Engineer: One glutamate stands out at this site. It sits mid-helix on the target, a four-helix bundle protein from Chloroflexota (possibly one domain of it), with more acids along the same face. The binder is a nanobody. Here are the sequences, each numbered straight along its chain as shown, not by an antibody scheme.
Target: MPYERLEDLRVYQTAIEIADAIWDETIHWKFFEKDTLGKQLVRAADSISANIAESYGRTGTKDVVHFLIYARGSLYETKDHLEKALRRKLVSPDRGIAILKRLAELAPALNAYITAKRKILRQRPTT
Starting nanobody: QVQLVESGGGLVQAGGSLRLSCAASRRTSNILSMAWFRQAPGKEREFVAKITMGIDYTTYGDSVKGRFTISRDKGKNTVYLQMDSLKPEDTAVYYCAAEVLLPGGSLSSRQYYWGQGTQVTVSS

Predicted structure:
């Protein structure tokens, strides 16, 4: 099978959409909330897609999977910060729960992608 | 390249409703979001509403919150703007826009495409 282009990868597209939703929620917070939790939440959310993109620049199996695992870590960090935002009433319950649902759907999709990459990369000749 | 076709504009009395639609060509599968903007004579173009195509996350401009609803058909690149409780101030040309993720994957590779616009006129 031909390699899938990064921009066509579903997990990458979903990660971008989640990050954009989080940006749209946080950009209008008051200064204190933006400068503390908002900064951390945006960084974690942006790191999901950024780490997926980084894996596309790697050729070794270990490095590719390593960055995809970092993407998974950023996903759970995003979830944690968003739950804090909900508890602190910085995001409406309906909007925050909708984003949390998409994060929950992304996690198994990303895990399946990691598993597929491990299988494909183990089948390549090593040098 | 994406081509966008708006429809549904027209003349309506204050308090009335209209539903706009925008269909995107099937020339690309990389549409991240679709949005509505509007421009009244002598004013700058104003954001109205946006929906992400993968996760259906919606955002609205402050002047239309609670009155307008953006939606889309699952499995299609068609979006709708339901406009309720219309006011004379909503009179404008309404433009559909699509944000497309271009090859390269960077944020600088996002491109906006615009439709031709459809006129909405709300009489008092």
């Amino acid at each position: 099978m031909p390699y899938e282009r990064l921009e066509d990868l579903r997990v990458y597209q979903t990660a971008i959409e989640i990050a954009d939703a989080i940006w749209d929620e946080t950009i209008h917070w008051k200064f204190f909330e933006k400068d503390t939790l908002g900064k951390q939440l945006v960084r974690a959310a942006d790191s999901i897609s950024a780490n997926i993109a980084e894996s596309y620049g790697r050729t070794g199996t270990k490095d590719v999977v390593h960055f995809l695992i970092y993407a998974r870590g950023s996903l759970y960090e995003t979830k944690d910060h968003l739950e804090k935002a909900l508890r602190r009433k910085l995001v409406s319950p309906d909007r925050g729960i909708a984003i949390l649902k998409r994060l929950a759907e992304l996690a198994p999709a990303l895990n399946a992608y990691i598993t597929a990459k491990r299988k494909i990369l183990r089948q390549r000749p090593t040098t | 390249q994406v081509q966008l076709v708006e429809s549904g504009g027209g003349l309506v009395q204050a308090g009335g409703s209209l539903r706009l639609s925008c269909a995107a060509s099937r020339r690309t599968s990389n549409i991240l979001s679709m949005a509505w903007f509007r421009q009244a004579p002598g004013k700058e173009r104003e954001f109205v509403a946006k929906i992400t195509m993968g996760i259906d996350y919606t955002t609205y401009g402050d002047s239309v919150k609670g009155r307008f609803t953006i939606s889309r058909d699952k499995g299609k690149n068609t979006v709708y703007l339901q406009m309720d409780s219309l006011k004379p101030e909503d009179t404008a040309v309404y433009y559909c826009a699509a944000e497309v993720l271009l090859p390269g994957g960077s944020l600088s590779s996002r491109q906006y495409y615009w439709g031709q616009g459809t006129q909405v006129t709300v009489s008092s």
The glutamate is the target's E17. What meets it?

Analyst: The middle of CDR2. In the starting design T52 and I55 pack against E17, and the backbones of G54 and I55 hydrogen-bond to it. Nearby, the binder's K50 pairs with the target's D24 and R110 with D20, while Y57 lies against A21, R95 and I99 and hydrogen-bonds to E25 and R95. L32 in CDR1 and L101 in CDR3 cover I16, and L101 also reaches E7 and Y12. One oddity is the binder's E99, close to D20, acid facing acid. No measured affinities support any of this; structures and outcomes alike are computed.

Engineer: Start with T58P in CDR2 and L101I in CDR3. Could these edits boost the binder's avidity for the target?

Analyst: No, they likely reduce binding, by a large margin, so the starting design remains the parent. T58 gives a backbone hydrogen bond to R95, and L101 packs on E7, Y12 and I16. With both edits the model finds no reliable placement for either residue. Isoleucine is as oily as leucine, so the contacts don't explain the size of the drop, and the two edits can't be separated.

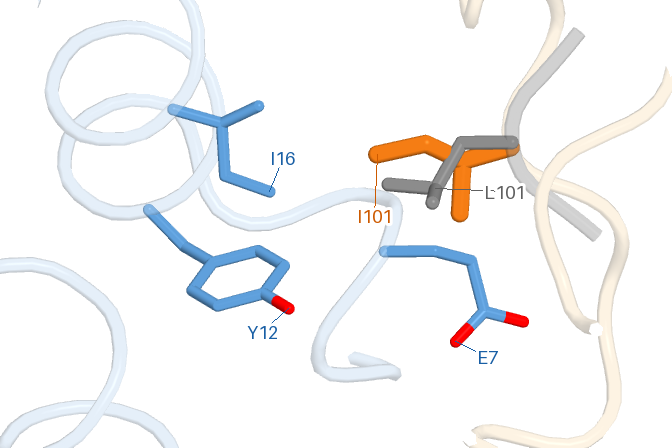
L101I beside the target's E7, Y12 and I16, with the old side chain in gray, the new one in orange and the target's residues in blue. Here and below, any dashes link polar atoms that lie close in one sampled model; the discussion ignores those that don't recur across predictions.

Engineer: Next, N30L and L32Y in CDR1 with L101R in CDR3. Should this design bind worse than the parent?

Analyst: Yes, much worse, by prediction, and the parent stays. N30 only grazes E7, D8 and Q13, L32 packs on I16, and L101 covers E7, Y12 and I16. None of the three replacements settles into a dependable position. One possible reason is that arginine puts a charge where an oily side chain covered I16, but the other two edits may share the blame.

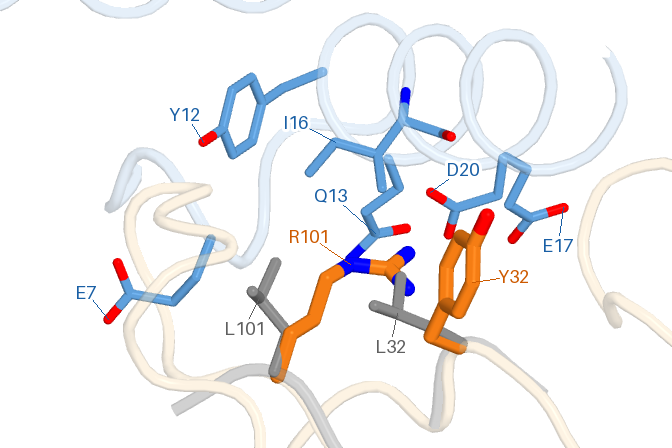
L32Y and L101R, laid onto the earlier design's pose, near the target's E7, Y12, Q13, I16, E17 and D20.

Engineer: Now N30G and L32G in CDR1, plus T58R in CDR2. Is it true that they would leave binding unaffected?

Analyst: No, binding would drop sharply, the model predicts. The parent is unchanged. L32's packing on I16, N30's light touch on E7, D8 and Q13, and T58's backbone bond to R95 all give way to an interface the model can't place with confidence. Glycine has no side chain to cover I16, which may contribute. T58R also sets a positive charge near the target's R95, so the cause stays open.

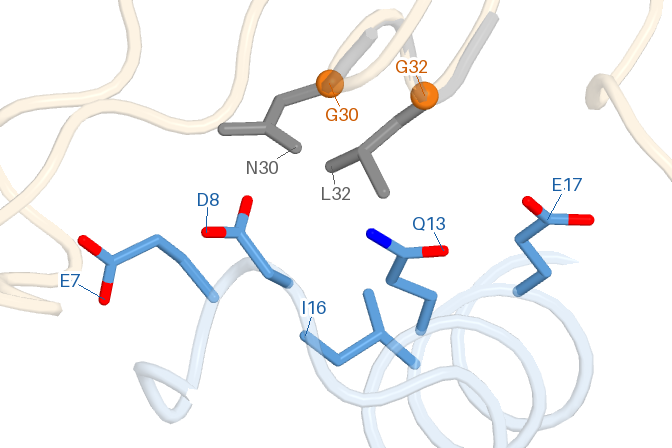
N30G and L32G, laid onto the earlier design's pose, near the target's E7, D8, Q13, I16 and E17.

Engineer: What about I55L in CDR2, with L102S and G105T in CDR3? Could they boost binding?

Analyst: No, they likely reduce it, and heavily; the parent holds. I55 packs on E17, I18 and R102, and its backbone bonds to E17 and R102. L102 is only lightly in touch with E7, and G105 has no steady contact. The edited residues have no trustworthy placement. Leucine matches isoleucine in size and oiliness, so the contacts offer no clear reason.

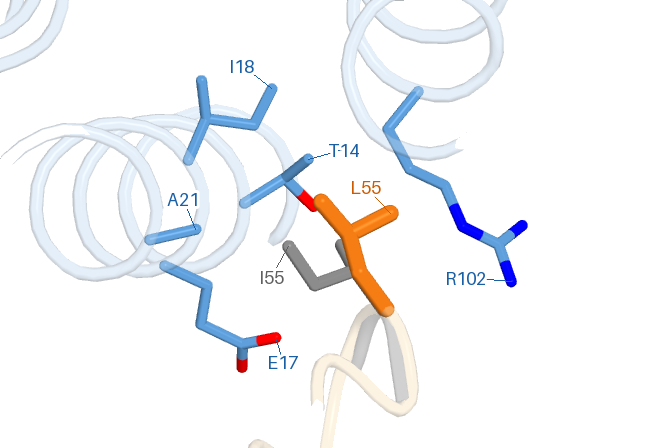
I55L, laid onto the earlier design's pose, near the target's T14, E17, I18, A21 and R102.

Engineer: Then I55Y and T58Q in CDR2, with L101K in CDR3. Should this one bind worse than the parent?

Analyst: Yes, far worse than the parent, as predicted, and nothing carries forward. I55's contacts with E17, I18 and R102, T58's backbone bond to R95 and L101's packing on E7, Y12 and I16 are all replaced by uncertain positions. Two oily side chains become a bulkier ring and a charged chain, which plausibly fit less well, though no single edit can be blamed.

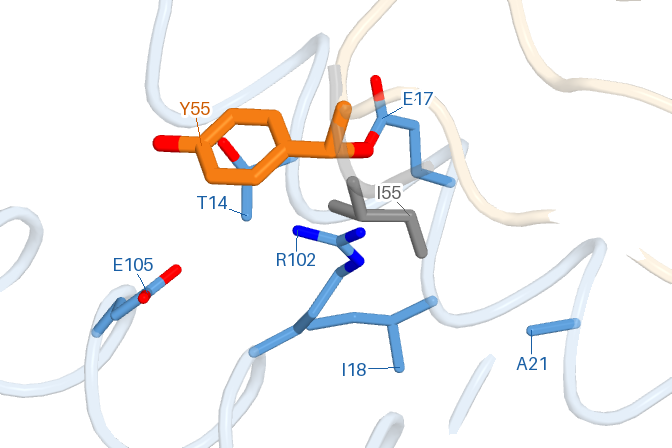
I55Y near the target's T14, E17, I18, A21, R102 and E105.

Engineer: Y57I in CDR2 and G105R in CDR3. Would binding be unaffected?

Analyst: No, the predicted binding falls by a wide margin, and the parent stays. Y57 packs on A21, R95 and I99 and hydrogen-bonds to E25 and R95; G105 has no steady contact. Neither new residue is placed reliably. Isoleucine is oily but has no polar group to replace tyrosine's hydrogen bonds, a likely part of the loss. G105R may add to it.

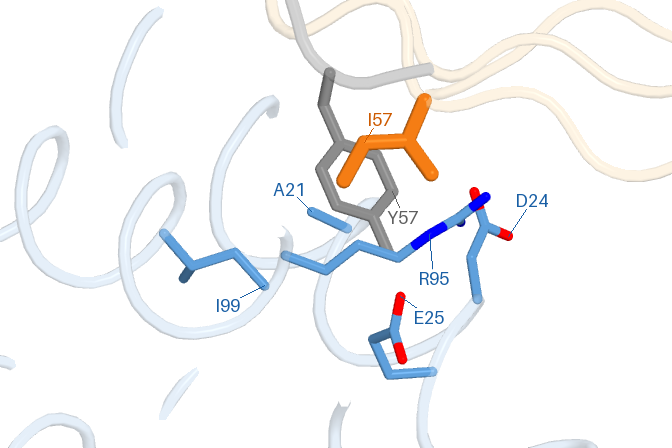
Y57I near the target's A21, D24, E25, R95 and I99.

Engineer: Next is G54H in CDR2 with L102G in CDR3. Could this pair boost binding?

Analyst: Yes, it likely boosts binding, and by a large margin, so this design becomes the parent. G54 offers only a backbone bond to E17. H54 keeps that bond, adds hydrogen bonds to Q13 and E17, and packs on both and on T14. G102 still only brushes E7. Elsewhere T52 bonds to E17, D56 pairs with R102, Y57 packs on D24, and E99 is no longer close to D20. A polar ring where there was no side chain probably helps, but L102G comes along with it.

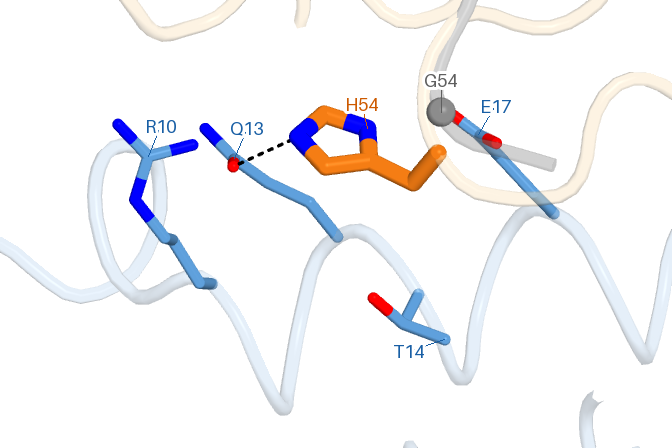
G54H near the target's R10, Q13, T14 and E17.

Engineer: On that parent, S29T in CDR1, Y57W in CDR2 and R110G in CDR3. Should the result bind worse?

Analyst: Yes, much worse than the parent, on the predictions, so H54 and G102 go forward without these edits. S29 bonds to D8 and, through its backbone, to Q13; Y57 holds A21, D24, E25, R95 and I99; R110 pairs with D20. The model loses confidence in all three positions. Glycine cannot replace arginine's charge beside D20, which may matter, but the edits aren't separated.

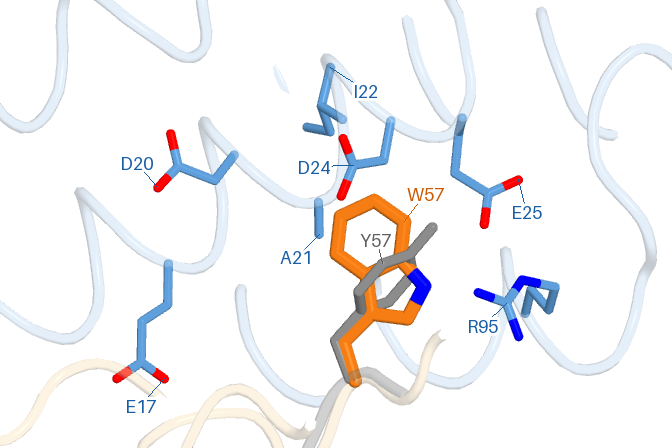
Y57W, laid onto the earlier design's pose, near the target's E17, D20, A21, I22, D24, E25 and R95.

Engineer: L32V in CDR1, with T52Y and M53P in CDR2. Would these leave binding unaffected?

Analyst: No, binding would rise, the model predicts, and this design is the new parent. T52 touches only E17, whereas Y52 spreads over E17, D20, A21 and D24 and hydrogen-bonds to D24. V32 keeps I16 and trades Q13 for E17. P53 loses M53's backbone bond to E17 and merely grazes it. There are other costs: D56 lets go of R102, Y57 no longer packs on D24, and E99 is back near D20. Tyrosine's larger, aromatic side chain is a likely contributor, not a proven one.

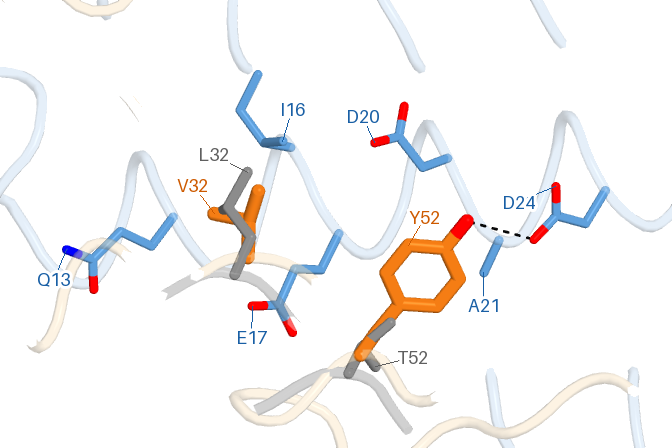
T52Y and L32V near the target's Q13, I16, E17, D20, A21 and D24.

Engineer: Now Y52R and H54G in CDR2, with G105T in CDR3. Could they boost binding?

Analyst: No, they likely reduce it by a large margin, and the parent keeps Y52 and H54. R52 does form salt bridges with D20 and D24, and D56 regains R102. But G54 keeps only the backbone bond to E17, losing H54's contacts with R10 and Q13. G105's backbone bond to Y12 goes, as do the bonds to R95 from Y57 and from T58's backbone. The added charge pairing apparently doesn't repay the combined losses.

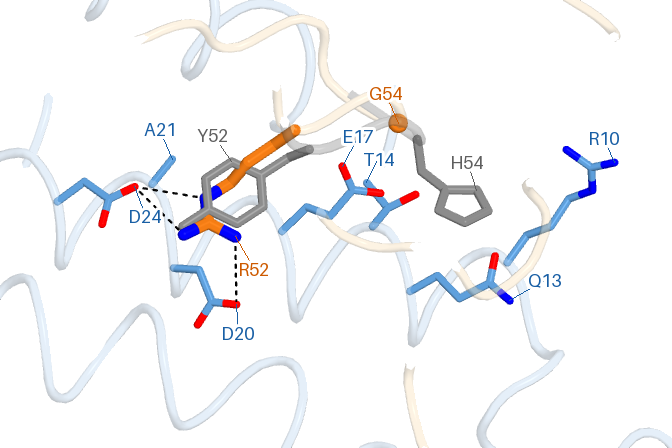
Y52R and H54G near the target's R10, Q13, T14, E17, D20, A21 and D24.

Engineer: S33A in CDR1, T58I in CDR2 and E99R in CDR3. Should this design bind worse than the parent?

Analyst: No, it should bind better, by prediction, and it takes over as the parent. E99 sits near D20 with the same charge; R99 makes a salt bridge with it instead. That reversal is the likeliest reason, though the other edits aren't ruled out. I58 gives up the backbone bond to R95 and barely meets it, and position 33 has no steady contact either way. V32 now also packs on Q13, and the backbone bond to Y12 passes from G105 to S106.

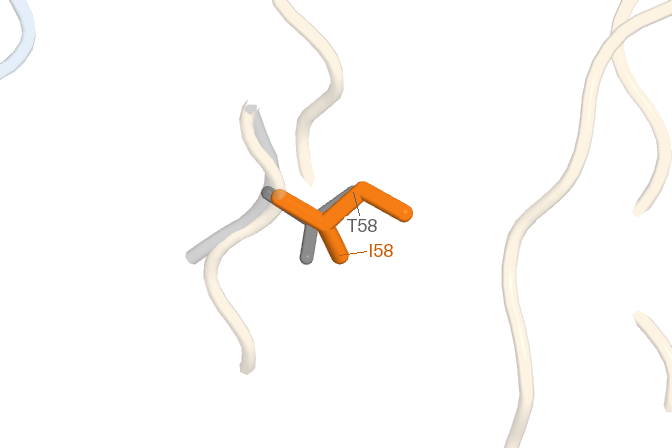
T58I, with no target residue close enough to be drawn.

Engineer: From there, I55V, Y57A and I58V, all in CDR2. Is binding unaffected?

Analyst: No, binding would drop a long way, according to the model, and the parent stays. Y57 packs on A21, R95, A98 and I99 and bonds to E25 and R95; A57 just touches A21. V55 keeps its backbone bonds and most of its packing, exchanging I18 for T14, and V58 regains a backbone bond to R95. Y52 stops packing on D24. Alanine is too small to replace tyrosine, so Y57A is the likely main loss, though not isolated.

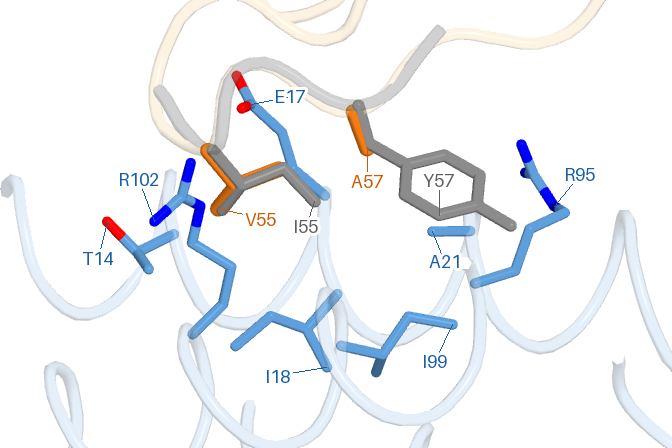
I55V and Y57A near the target's T14, E17, I18, A21, R95, I99 and R102.

Engineer: R99Y and S106D, both in CDR3. Could they boost binding?

Analyst: No, they likely reduce it severely, so R99 and S106 remain in the parent. R99 pairs with D20, and S106's backbone bonds to Y12. Neither replacement is placed with any certainty. Tyrosine lacks the positive charge that answers D20, a plausible reason, while S106D adds a negative charge to the binder and may also hurt.

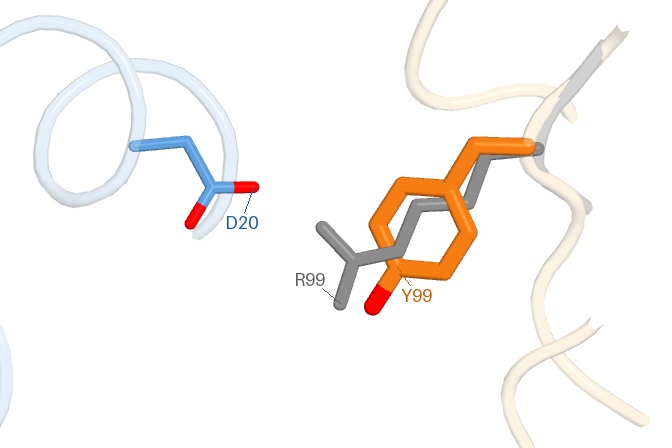
R99Y, laid onto the earlier design's pose, near the target's D20.

Engineer: Y52I and Y57W, both in CDR2. Should this design bind worse than the parent?

Analyst: Yes, far worse, by prediction; the parent is kept. I52 still packs on E17, D20 and A21 but loses D24 altogether. W57 covers A21, E25, R95 and I99 without tyrosine's bonds to E25 and R95. H54 swaps its contacts with Q13 for a bond to R10, and S106 loses Y12. New links from D56 to R102 and from T59 to R95 don't offset this. The lost polar contacts of the two tyrosines may explain much of it.

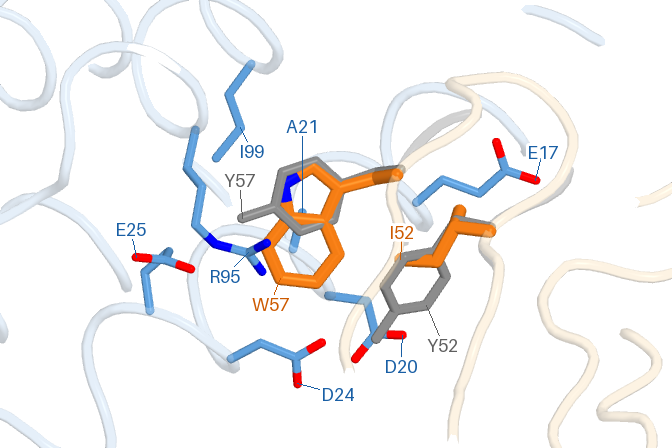
Y52I and Y57W near the target's E17, D20, A21, D24, E25, R95 and I99.

Engineer: N30I in CDR1, Y52R in CDR2 and G104L in CDR3. Would binding be unaffected?

Analyst: No, the prediction is a steep drop, and the parent is unchanged. R52 again pairs with D20 and D24 but no longer packs on A21 or D24. I30 packs on E7 and Q13, and L101 gains I16. Against that, G104's backbone bond to E7, S29's backbone bond to Q13, V32's packing on Q13 and P53's on E17 all disappear. Charge alone seems a poor substitute for tyrosine's broad ring, with the other edits clouding the case.

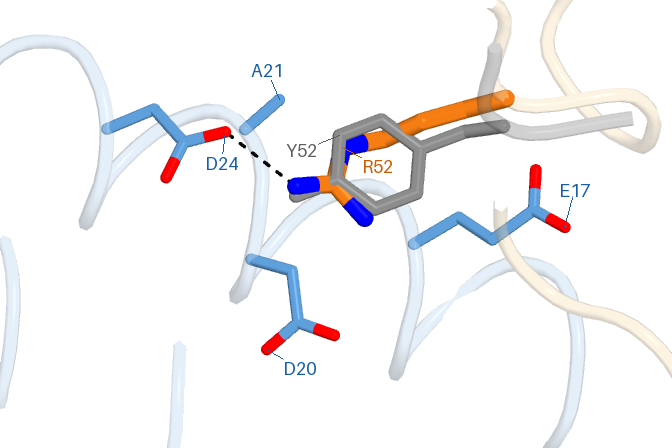
Y52R near the target's E17, D20, A21 and D24.

Engineer: P53I and I55V in CDR2, with G102L in CDR3. Could they boost binding?

Analyst: No, they likely reduce it greatly, and the parent stands. Yet the contacts look much alike. I53 trades packing on E17 for a backbone bond to it, V55 takes up T14 in place of I18, and L102 brushes E7 as G102 does. S29 gains a bond to D8, while Y52 loses its packing on D24. These changes don't account for so large a fall.

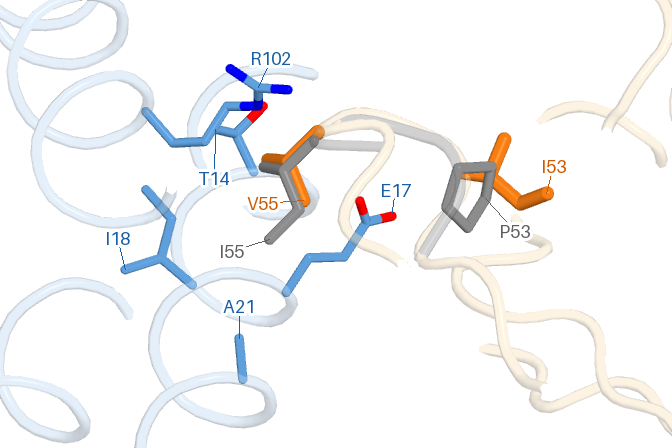
P53I and I55V near the target's T14, E17, I18, A21 and R102.

Engineer: Y52V in CDR2 and G102A in CDR3. Should this one bind worse than the parent?

Analyst: Yes, much worse than the parent, the model says, so neither edit is kept. Y52 packs on E17, D20, A21 and D24 and bonds to D24; G102 hardly meets E7. The model can't place either new residue with confidence. Valine is smaller and has neither ring nor polar group, which probably costs contact with the acids.

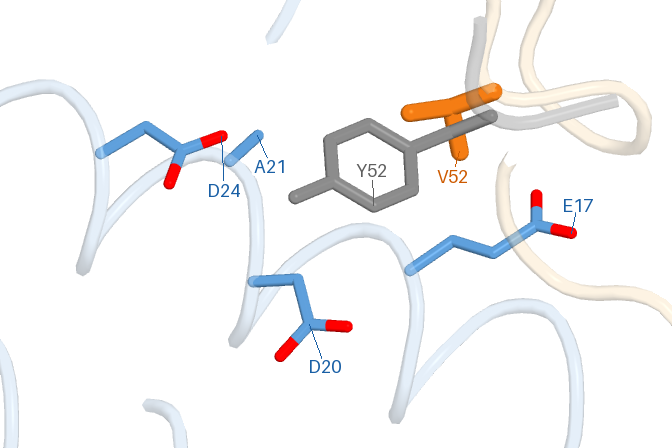
Y52V near the target's E17, D20, A21 and D24.

Engineer: Which design is best overall, then?

Analyst: The one that brings in S33A, T58I and E99R, on top of L32V, T52Y, M53P, G54H and L102G. It is predicted to bind far better than the starting nanobody.
Best design: QVQLVESGGGLVQAGGSLRLSCAASRRTSNIVAMAWFRQAPGKEREFVAKIYPHIDYITYGDSVKGRFTISRDKGKNTVYLQMDSLKPEDTAVYYCAARVLGPGGSLSSRQYYWGQGTQVTVSS

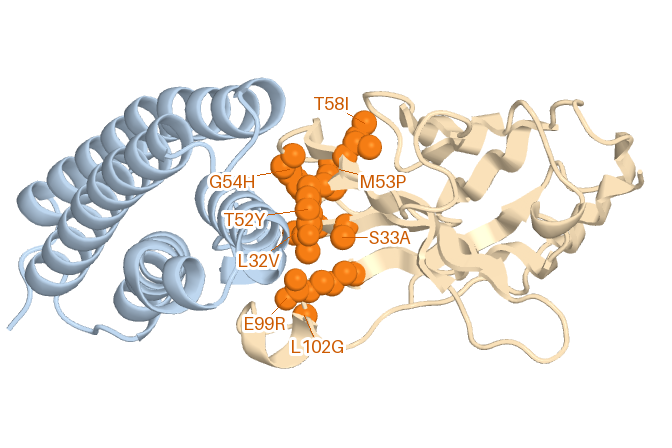
The whole complex, target in pale blue and binder in pale orange, with the side chains that differ from the start as orange spheres.

Engineer: So what does this target want from a binder?

Analyst: The predictions favor a CDR2 that lies along the acidic helix face. Position 52 wants tyrosine, broad and able to hydrogen-bond; arginine, isoleucine and valine all fall in designs predicted to be much weaker, even where arginine pairs with D20 and D24. Position 57 also wants tyrosine, for A21, E25, R95 and I99; isoleucine, alanine and tryptophan all sit in losing designs. Position 54 favors histidine, which reaches Q13 and E17 where glycine offers only backbone.

Positive charge suits the spots facing acids: R99 for D20, and K50 for D24, though K50 is never varied. Avoid an acid at 99.

Positions 55 and 101 favor the isoleucine and leucine already there, but even close relatives fail in mixed company, so how strict they are is unclear. Valine at 32 is acceptable, while glycine and tyrosine there appear only in losing sets. Position 58 tolerates isoleucine, so its backbone bond to R95 looks dispensable. In CDR3, G104 and S106 give backbone bonds to E7 and Y12 that seem worth protecting.

Nearly every edit here travels with others, so these are leanings drawn from predictions, not isolated effects.